Q: The target is a glutaredoxin from Bacillota: MKFYGTMVCPDCVKAREALNAAGVLFDYVDITVSTANMKEFLYLRDTHREFDAVKKAGAIGVPCFLQEDGSVVLDPQTLLEAAQQ

The starting binder is an antibody Fv: VH: DVQLVESGGGLVQPGGSRKLSCAASGFTFSRYDMHWVRQAPEKGLEWVAYISSLGTYTYYADTVKGRFTISRDNPKNTLFLQMTSLRSEDTAMYYCARDGEFSKHNAHAMDVWGAGTTVTVSS VL: DIQLTQSPASLAVSLGQRVTISCRASESLAKSKKNGLQWYQQKPGQPPKLLIYAAKNLESGVPARFSGSGSGTDFSLNIHPVEEDDIAMYFCQQTANIPFTFGGGTKLEIK

In silico complex, binder last:
């Protein structure tokens, strides 16, 4: 699972804390450290309907989680509930 | 240099209370989960407690649950262990340890340890 | 609670030989294809030092003569060649389930 975000975003910091405490594995992709990482995130943001409400609200859409099956999750609670069996 | 320094140990009577401190330096303390681990004289290691990086999540060994409280003050780079209702079996060297987190595959591997502080519970 | 059984409890070997320390878990440690099993070294009068994390990953600054192997319930720490600096206690630790638990330790001595 890939975790797209930035640690200047409080929701990203909280998501990392919760996922670490629950032992959930992820590859962290900091969207602010390279244009390659930013382009990966923007591709998801431009091609997935999960971002429609986020775009309308003028928000960035982080944290964003790309699962191995290609699905996108924007709410870390969904991942935490899945980790509970 | 990354460093953890425990303090607050000493002699205490059974049923007494003690608060341990662990001062962190050389790394961004608020980014790391933390543990307390104890070791009785000439015995093995026993994990005592865990606290997440912002303090939201805590876990305890059954042997200390309800008696010990782990906490942290991130602005002061300090980890705490509040111990109450102390028993003779709580006599040990107490270590604070940093969880390696993502850099250690979220395996909860303890990659930095302090030198420890001794708590002796004796009547 | 997951119990960890280390063997042997102690051993003495000659410099340059190979040492294998075993750690067996009472139930599988494999979660999400990752084994939550660590190895620590503790020299007399010192805190534990991380050697191996997640069964087989060498901690930065640890000599390559240390290695970890195993999965599921059976794990090993290997030291080859053994040096005088390796006189210590060795502990395995599981972090697959709360409470986290340690093995009973293995004392390594040089003949």
């Amino acid at each position: 699972m890939k975790f797209y975000g930035t640690m200047v975003c409080p929701d990203c910091v909280k998501a990392r804390e919760a996922l670490n405490a629950a032992g959930v594995l992820f590859d962290y992709v900091d969207i602010t450290v390279s244009t390659a990482n930013m382009k990966e995130f923007l591709y998801l943001r431009d091609t997935h309907r999960e971002f429609d409400a986020v775009k309308k609200a003028g928000a960035i859409g982080v944290p964003c989680f790309l699962q191995e099956d290609g699905s996108v999750v924007l709410d870390p609670q969904t991942l935490l509930e899945a980790a509970q069996q | 240099d990354v460093q953890l320094v425990e303090s607050g140990g000493g002699l205490v009577q059974p049923g007494g209370s003690r608060k341990l401190s662990c001062a962190a330096s050389g790394f961004t303390f608020s980014r790391y989960d933390m543990h307390w681990v104890r070791q009785a004289p000439e015995k093995g290691l026993e994990w005592v407690a865990y606290i997440s990086s912002l303090g939201t999540y805590t876990y305890y060994a059954d042997t200390v649950k309800g008696r010990f409280t782990i906490s942290r003050d991130n602005p002061k780079n300090t980890l705490f262990l509040q111990m109450t209702s102390l028993r003779s079996e709580d006599t040990a060297m107490y270590y604070c340890a940093r969880d390696g987190e993502f850099s250690k595959h979220n395996a909860h591997a303890m990659d930095v340890w302090g030198a420890g502080t001794t708590v002796t519970v004796s009547s | 609670d997951i119990q960890l059984t280390q063997s042997p409890a102690s051993l003495a070997v000659s410099l340059g030989q190979r040492v294998t320390i075993s750690c067996r878990a009472s139930e599988s440690l494999a979660k999400s294809k990752k084994n939550g099993l660590q190895w620590y070294q503790q020299k007399p009068g010192q805190p534990p030092k991380l050697l191996i994390y997640a069964a087989k990953n060498l901690e930065s600054g640890v000599p390559a003569r240390f290695s970890g192997s195993g999965s599921g319930t059976d794990f090993s720490l290997n030291i080859h060649p053994v040096e005088e600096d390796d006189i210590a206690m060795y502990f395995c630790q599981q972090t697959a389930n709360i409470p986290f638990t340690f093995g009973g330790g293995t004392k390594l001595e040089i003949k």

Where do they meet?

A: The site spans a target helix carrying V13, R16, E17, A18, N20 and A21, the loop from G23 to F26, strand residues D27 and Y28, and nearby M7. Binder residues are marked HC for heavy chain or LC for light chain and numbered sequentially along each, without an antibody numbering scheme.

At the start, CDR-H2 surrounds target E17 with hydrogen bonds from HC S52, HC T56 and its own backbone, while its tyrosines gather at target A21. In CDR-H3, HC F102 lies against target F26 and Y28, and HC N106 hydrogen-bonds to target N20 and the V24 backbone. LC K34 rests on target L25. None of these binders has been made or assayed; structures and outcomes alike are predictions.

Q: Each trial modifies the best design so far, the parent sequence. What does HC Y57→H + LC K34→R do?

A: It is predicted to bind far worse. In the parent sequence, HC Y57 covers target E17, A18 and A21, and LC K34, in CDR-L1, contacts target L25. The variant cannot be placed reliably, so its contacts are unknown. A smaller, more polar ring may cover the alanines poorly, but either substitution could be responsible.

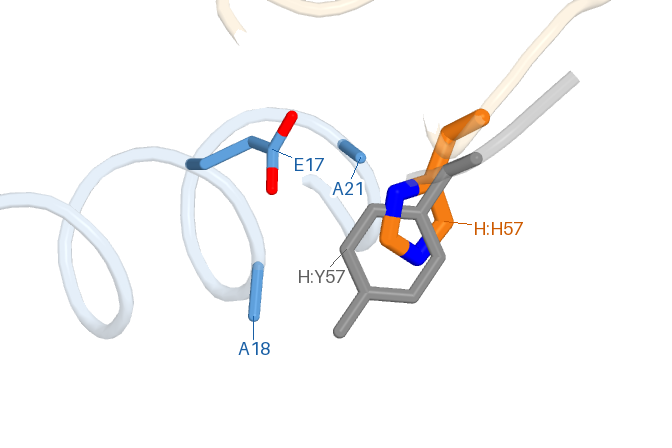
HC Y57→H beside target E17, A18 and A21, with the old side chain gray, the new one orange and target residues blue. The close-ups each come from a single predicted structure, whose polar contacts are dashed; the text counts only contacts that most of the models share.

Q: What about HC Y50→S + HC Y57→L?

A: Predicted binding is much worse. Both CDR-H2 tyrosines originally lean on target A21, and without them no dependable arrangement emerges. Serine is far shorter, and leucine is hydrophobic but has no flat face, so the pair probably leaves this part of the helix poorly covered.

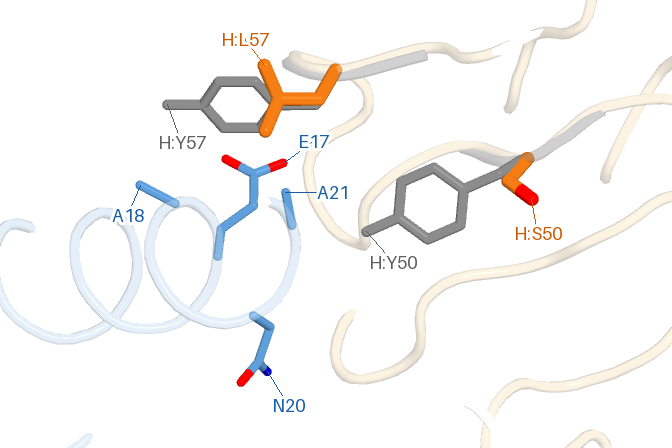
HC Y50→S + HC Y57→L, overlaid on the parent's pose, with target E17, A18, N20 and A21.

Q: And HC Y57→N alone?

A: This too is predicted to bind far worse. The ring's contacts with target E17, A18 and A21 give way to an uncertain placement, and here a single substitution is enough. Alanines leave a shallow, nonpolar patch on a helix, which plausibly suits a broad aromatic ring better than a short polar amide.

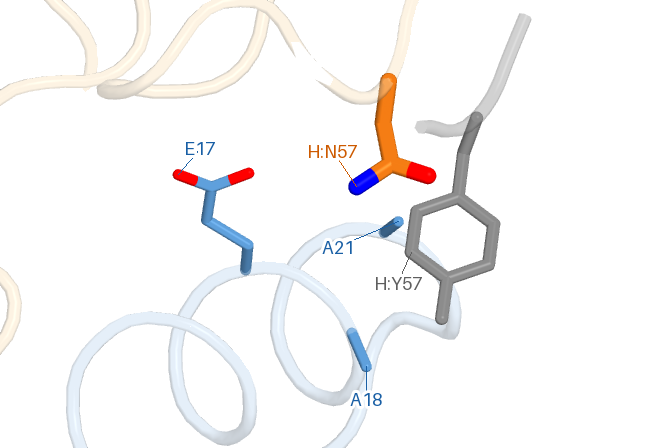
HC Y57→N with target E17, A18 and A21.

Q: How does HC Y59→R fare?

A: It is predicted to bind worse. This CDR-H2 tyrosine hydrogen-bonds to the backbone of target A21, whereas arginine only grazes that residue. HC S53 gains a hydrogen bond to target R16, but the backbones of HC G55 and HC T56 lose theirs to target E17. The rigid tyrosine may help seat the whole loop.

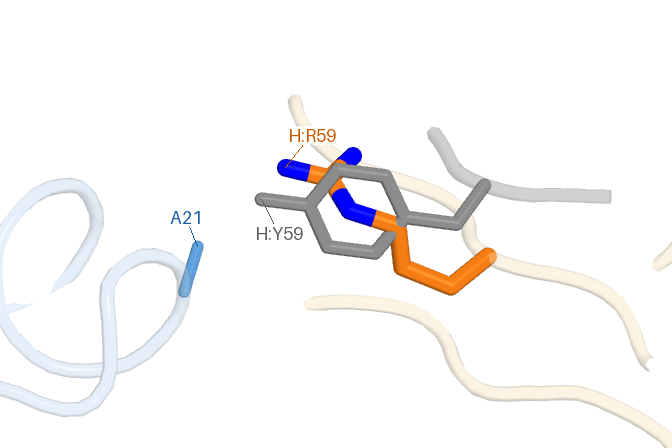
HC Y59→R with target A21.

Q: What happens with HC H105→G, in CDR-H3?

A: The variant is predicted to bind better and becomes the parent sequence. Histidine only brushes target L25, and glycine makes no lasting contact, but neighboring HC N106 now settles against that leucine. Removing a little-used side chain, or making the backbone more flexible, may let the neighbor fit more closely.

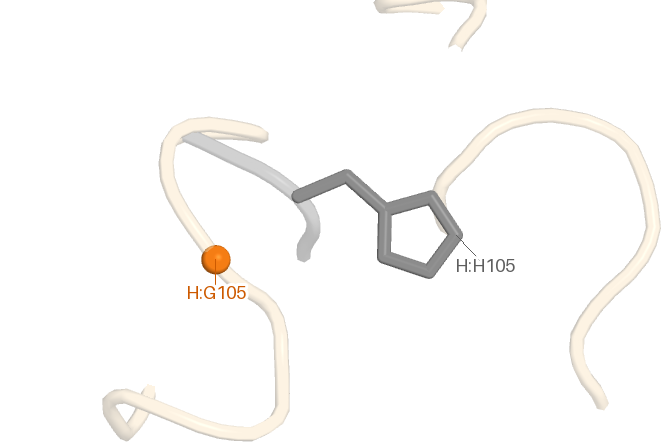
A close-up of HC H105→G.

Q: What comes of HC D33→G + HC Y59→M + HC N106→Y?

A: Much worse binding is predicted, with the binder in a different position. HC D33, in CDR-H1, skims target N20, while glycine has no steady partner. HC Y59 trades its hydrogen bond to the target A21 backbone for a methionine contact with target E68.

HC N106 originally hydrogen-bonds to target N20 and the V24 backbone and touches L25. Tyrosine instead hydrogen-bonds to target Y4 and lies against Y43, L44 and L66. These new contacts apparently do not compensate for the old ones, though no single substitution can be blamed.

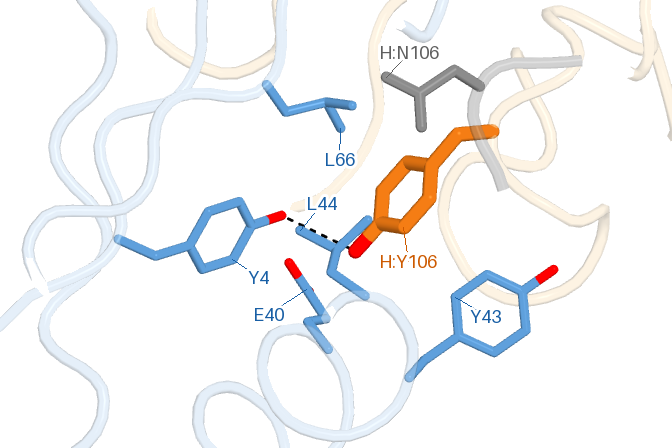
HC N106→Y, with the parent overlaid on the variant's pose, beside target Y4, E40, Y43, L44 and L66.

Q: How about HC R31→L + LC G36→L?

A: This pair is predicted to bind better, and both substitutions join the parent sequence. In CDR-H1, HC L31 keeps the backbone hydrogen bond to target R16 and adds contact with target M7. In CDR-L1, LC L36 reaches target L25, where glycine had no stable contact. LC K31 also gains contact with target L25 and a hydrogen bond to the G23 backbone. Each leucine meets a hydrophobic partner, which could explain the gain, but their contributions cannot be separated.

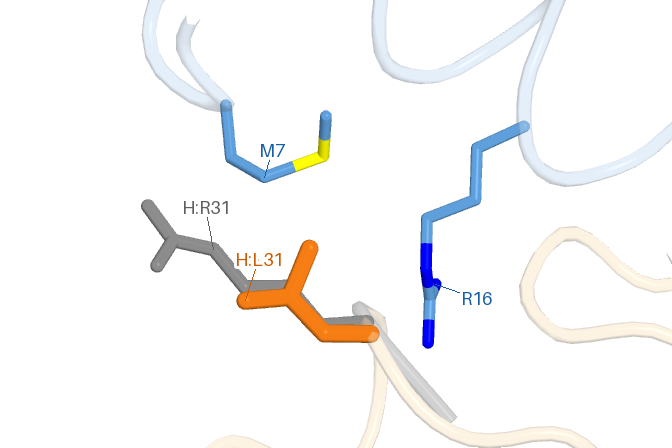
HC R31→L with target M7 and R16.

Q: What is the effect of HC L31→W + HC Y57→M?

A: The prediction is for far worse binding. The parent sequence has HC L31 at target M7 and R16, and HC Y57 across the helix, while the variant has no trustworthy placement. Given the asparagine trial, losing the tyrosine is the likelier cause. A flexible hydrophobic chain may be a poor stand-in for its ring.

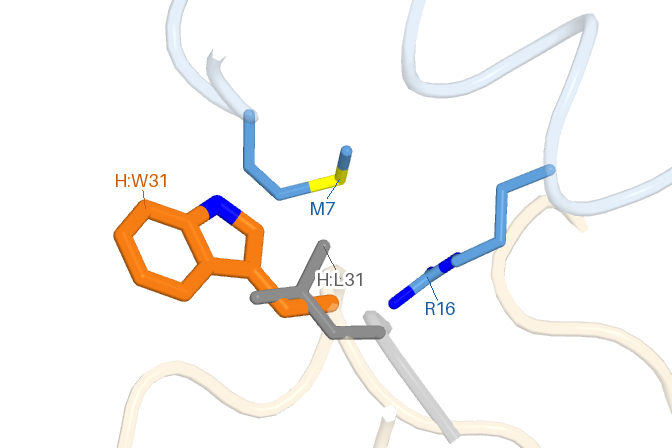
HC L31→W with target M7 and R16.

Q: And HC S53→K + HC N106→V?

A: That variant is predicted to bind much worse. HC S53, in CDR-H2, hardly reaches target E17, but HC N106 in the current parent sequence hydrogen-bonds to target N20 and the F26 backbone and nestles against L25 and F26. The new contacts cannot be assigned with confidence. Valine's side chain cannot form hydrogen bonds, and lysine might be repelled by target R16, so either could contribute.

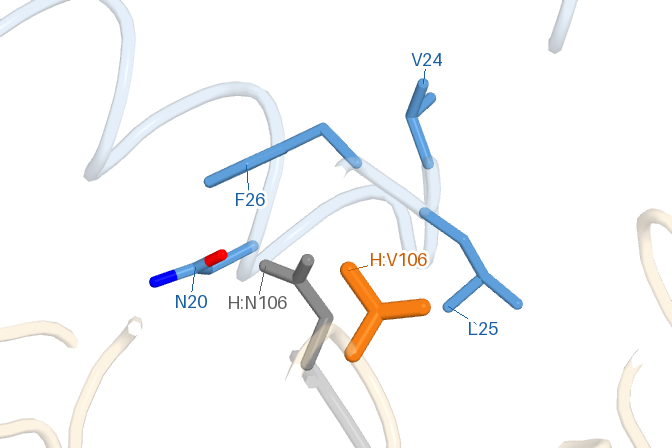
HC N106→V, overlaid on the parent's pose, with target N20, V24, L25 and F26.

Q: What does HC S52→G + HC Y57→E give?

A: Far worse predicted binding, with no reliable geometry. Glycine removes the HC S52 hydroxyl that hydrogen-bonds to target E17. Glutamate replaces the ring over target E17, A18 and A21 with a negative charge. The acidic target residue would thus lose a partner and face a like charge, which is probably unfavorable.

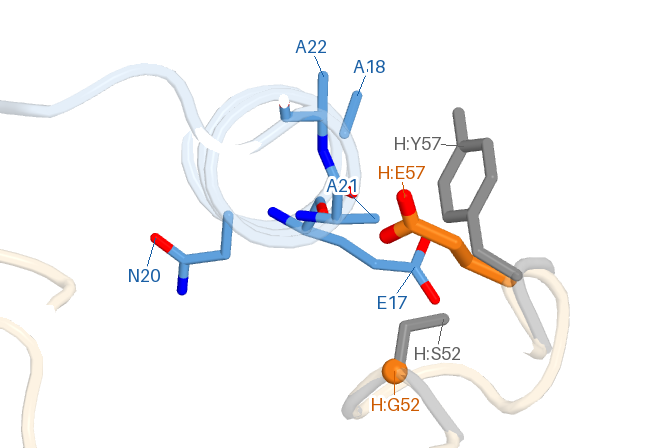
HC S52→G + HC Y57→E, overlaid on the parent's pose, with target E17, A18, N20, A21 and A22.

Q: How does HC L31→W + HC Y50→S compare?

A: It is predicted to bind worse. Tryptophan keeps the contacts with target M7 and R16, adding one with V8 and a hydrogen bond to the M7 backbone. Serine, however, loses the tyrosine's contact with target A21. Hydrogen bonds to the target backbone also disappear, from HC Y59 to A21, HC H108 to N20 and LC K31 to G23. HC Y50 may support that network, although this trial does not isolate it.

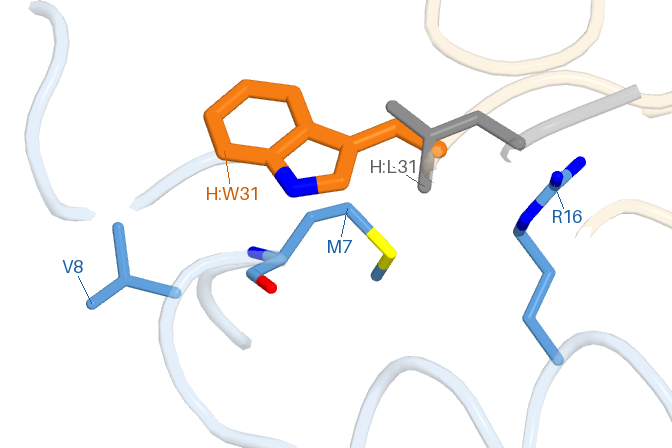
HC L31→W with target M7, V8 and R16.

Q: What about HC L31→R + HC T56→S + LC S32→L?

A: Together they are predicted to bind far worse. Yet HC R31 keeps the contacts with target M7 and R16, HC S56 retains the side-chain and backbone hydrogen bonds to target E17, and LC L32, in CDR-L1, touches target L25 as serine does. The contacts do not explain this result.

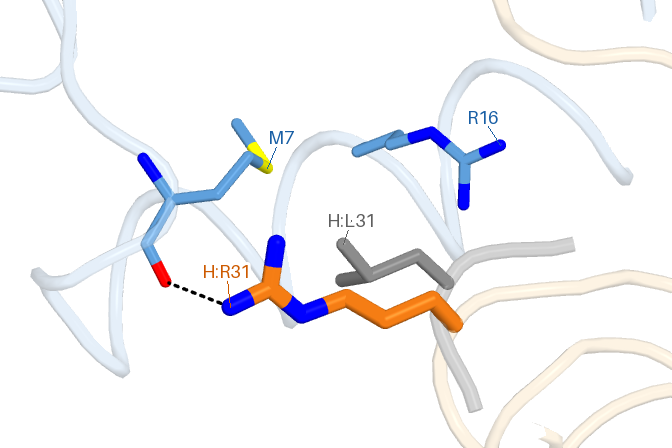
HC L31→R with target M7 and R16.

Q: And HC Y57→D + HC Y59→D + HC N106→H?

A: Binding is predicted to be much worse. The parent's tyrosines sit at target A21 and its asparagine links target N20 to L25 and F26, but the variant finds no convincing placement. The aspartates remove aromatic surface and would bring negative charge near target E17, while histidine may not match asparagine's hydrogen-bonding geometry.

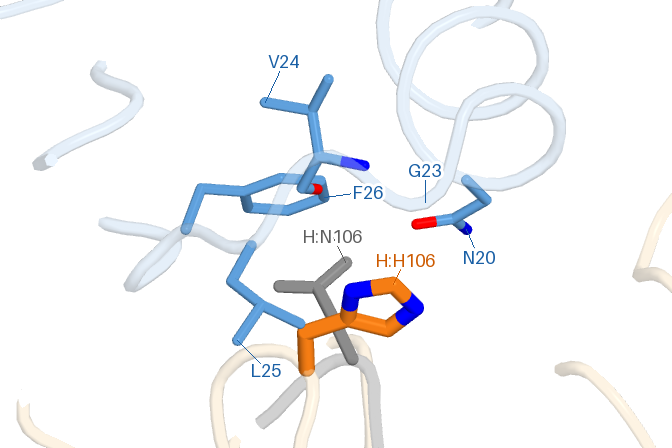
HC N106→H with target N20, G23, V24, L25 and F26.

Q: What happens with HC L31→I + HC S53→W + HC G105→N?

A: This combination is predicted to bind far worse. HC I31 keeps the backbone hydrogen bond to target R16 but loses M7. HC W53 spreads over target V13, R16 and E17, where serine merely grazes E17. HC N105 brushes target L25, much as glycine brushes L25 and F26.

Elsewhere, HC L54 loses target V13, HC G55 its hydrogen bond to target E17, and HC F102 its contact with target M7. The bulky tryptophan may displace its neighbors, but the other substitutions could matter too.

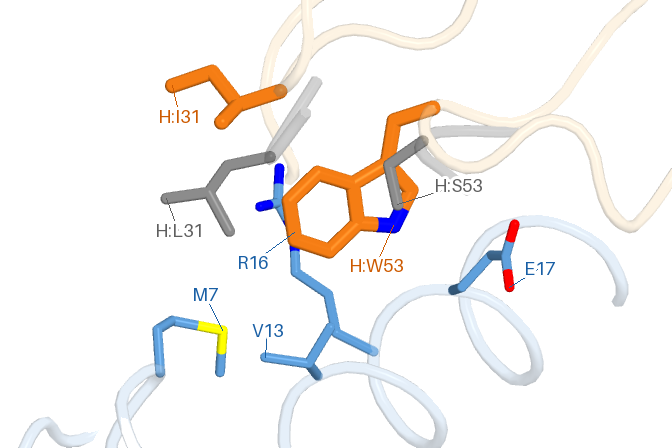
HC S53→W + HC L31→I with target M7, V13, R16 and E17.

Q: How does HC L31→R + HC Y32→H + HC S53→L fare?

A: It is predicted to bind better and becomes the parent sequence. HC R31 keeps the contacts with target M7 and R16 and adds a hydrogen bond to the M7 backbone. HC Y32, in CDR-H1, only skims target R16, and histidine makes no steady contact. HC L53 replaces serine's glancing touch with packing against target R16 and E17.

Leucine may fit the nonpolar stems of those charged side chains without crowding the loop. The credit belongs to the combination, however, since HC L31→R also appears in a losing trial.

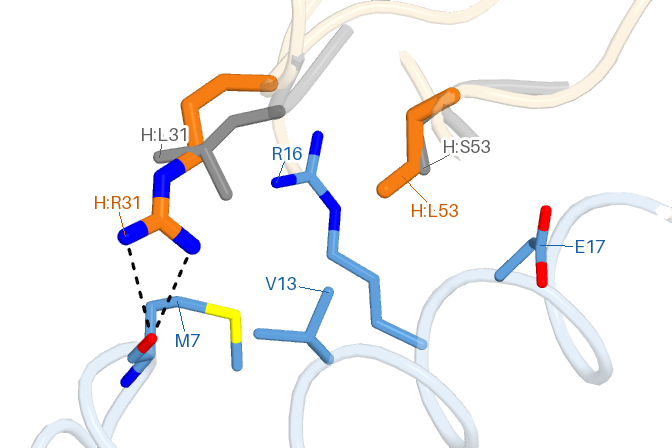
HC L31→R + HC S53→L with target M7, V13, R16 and E17.

Q: Which design is best overall?

A: The one carrying HC Y32→H + HC S53→L + HC H105→G + LC G36→L, with HC R31 back as it started. It is predicted to bind far better than the starting design, and its interface is modelled with confidence.

Its sequence is: VH: DVQLVESGGGLVQPGGSRKLSCAASGFTFSRHDMHWVRQAPEKGLEWVAYISLLGTYTYYADTVKGRFTISRDNPKNTLFLQMTSLRSEDTAMYYCARDGEFSKGNAHAMDVWGAGTTVTVSS VL: DIQLTQSPASLAVSLGQRVTISCRASESLAKSKKNLLQWYQQKPGQPPKLLIYAAKNLESGVPARFSGSGSGTDFSLNIHPVEEDDIAMYFCQQTANIPFTFGGGTKLEIK

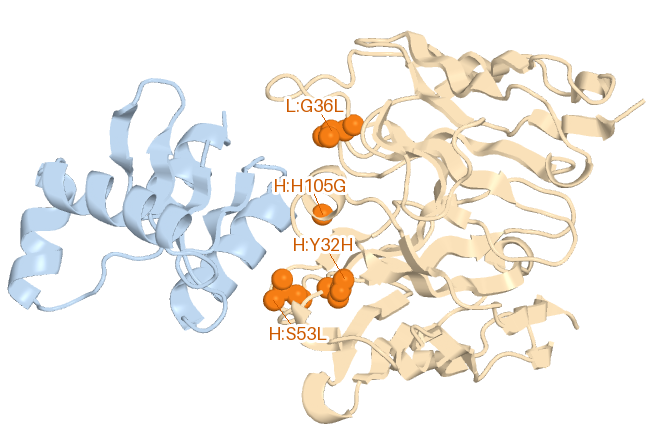
The final complex, with the target pale blue, the binder pale orange and side chains that differ from the start as orange spheres.

Q: What does this target want from a binder?

A: The predictions favor tyrosines over the helix around target A18 and A21. The evidence is clearest for HC Y57, then HC Y59, while HC Y50 changes only alongside other positions. They also favor hydrogen-bond donors around target E17, supplied by HC S52, HC T56 and the CDR-H2 backbone, with HC L53 and HC L54 adding moderate hydrophobic bulk.

Beside the helix, the best model has HC R31 and HC F102 at target M7, and CDR-L1 around target L25. LC L36 arrives in a favorable pair, though it is not among the final contacts. In CDR-H3, the predictions favor a small HC G105 beside the amide of HC N106, which hydrogen-bonds to the target loop's backbone, while HC H108 engages target N20.

They argue against replacing those tyrosines and, on evidence from combined substitutions only, against replacing HC N106, placing acidic side chains near target E17, or enlarging HC position 53 to tryptophan. Added contacts look most promising when the existing network around the helix stays intact.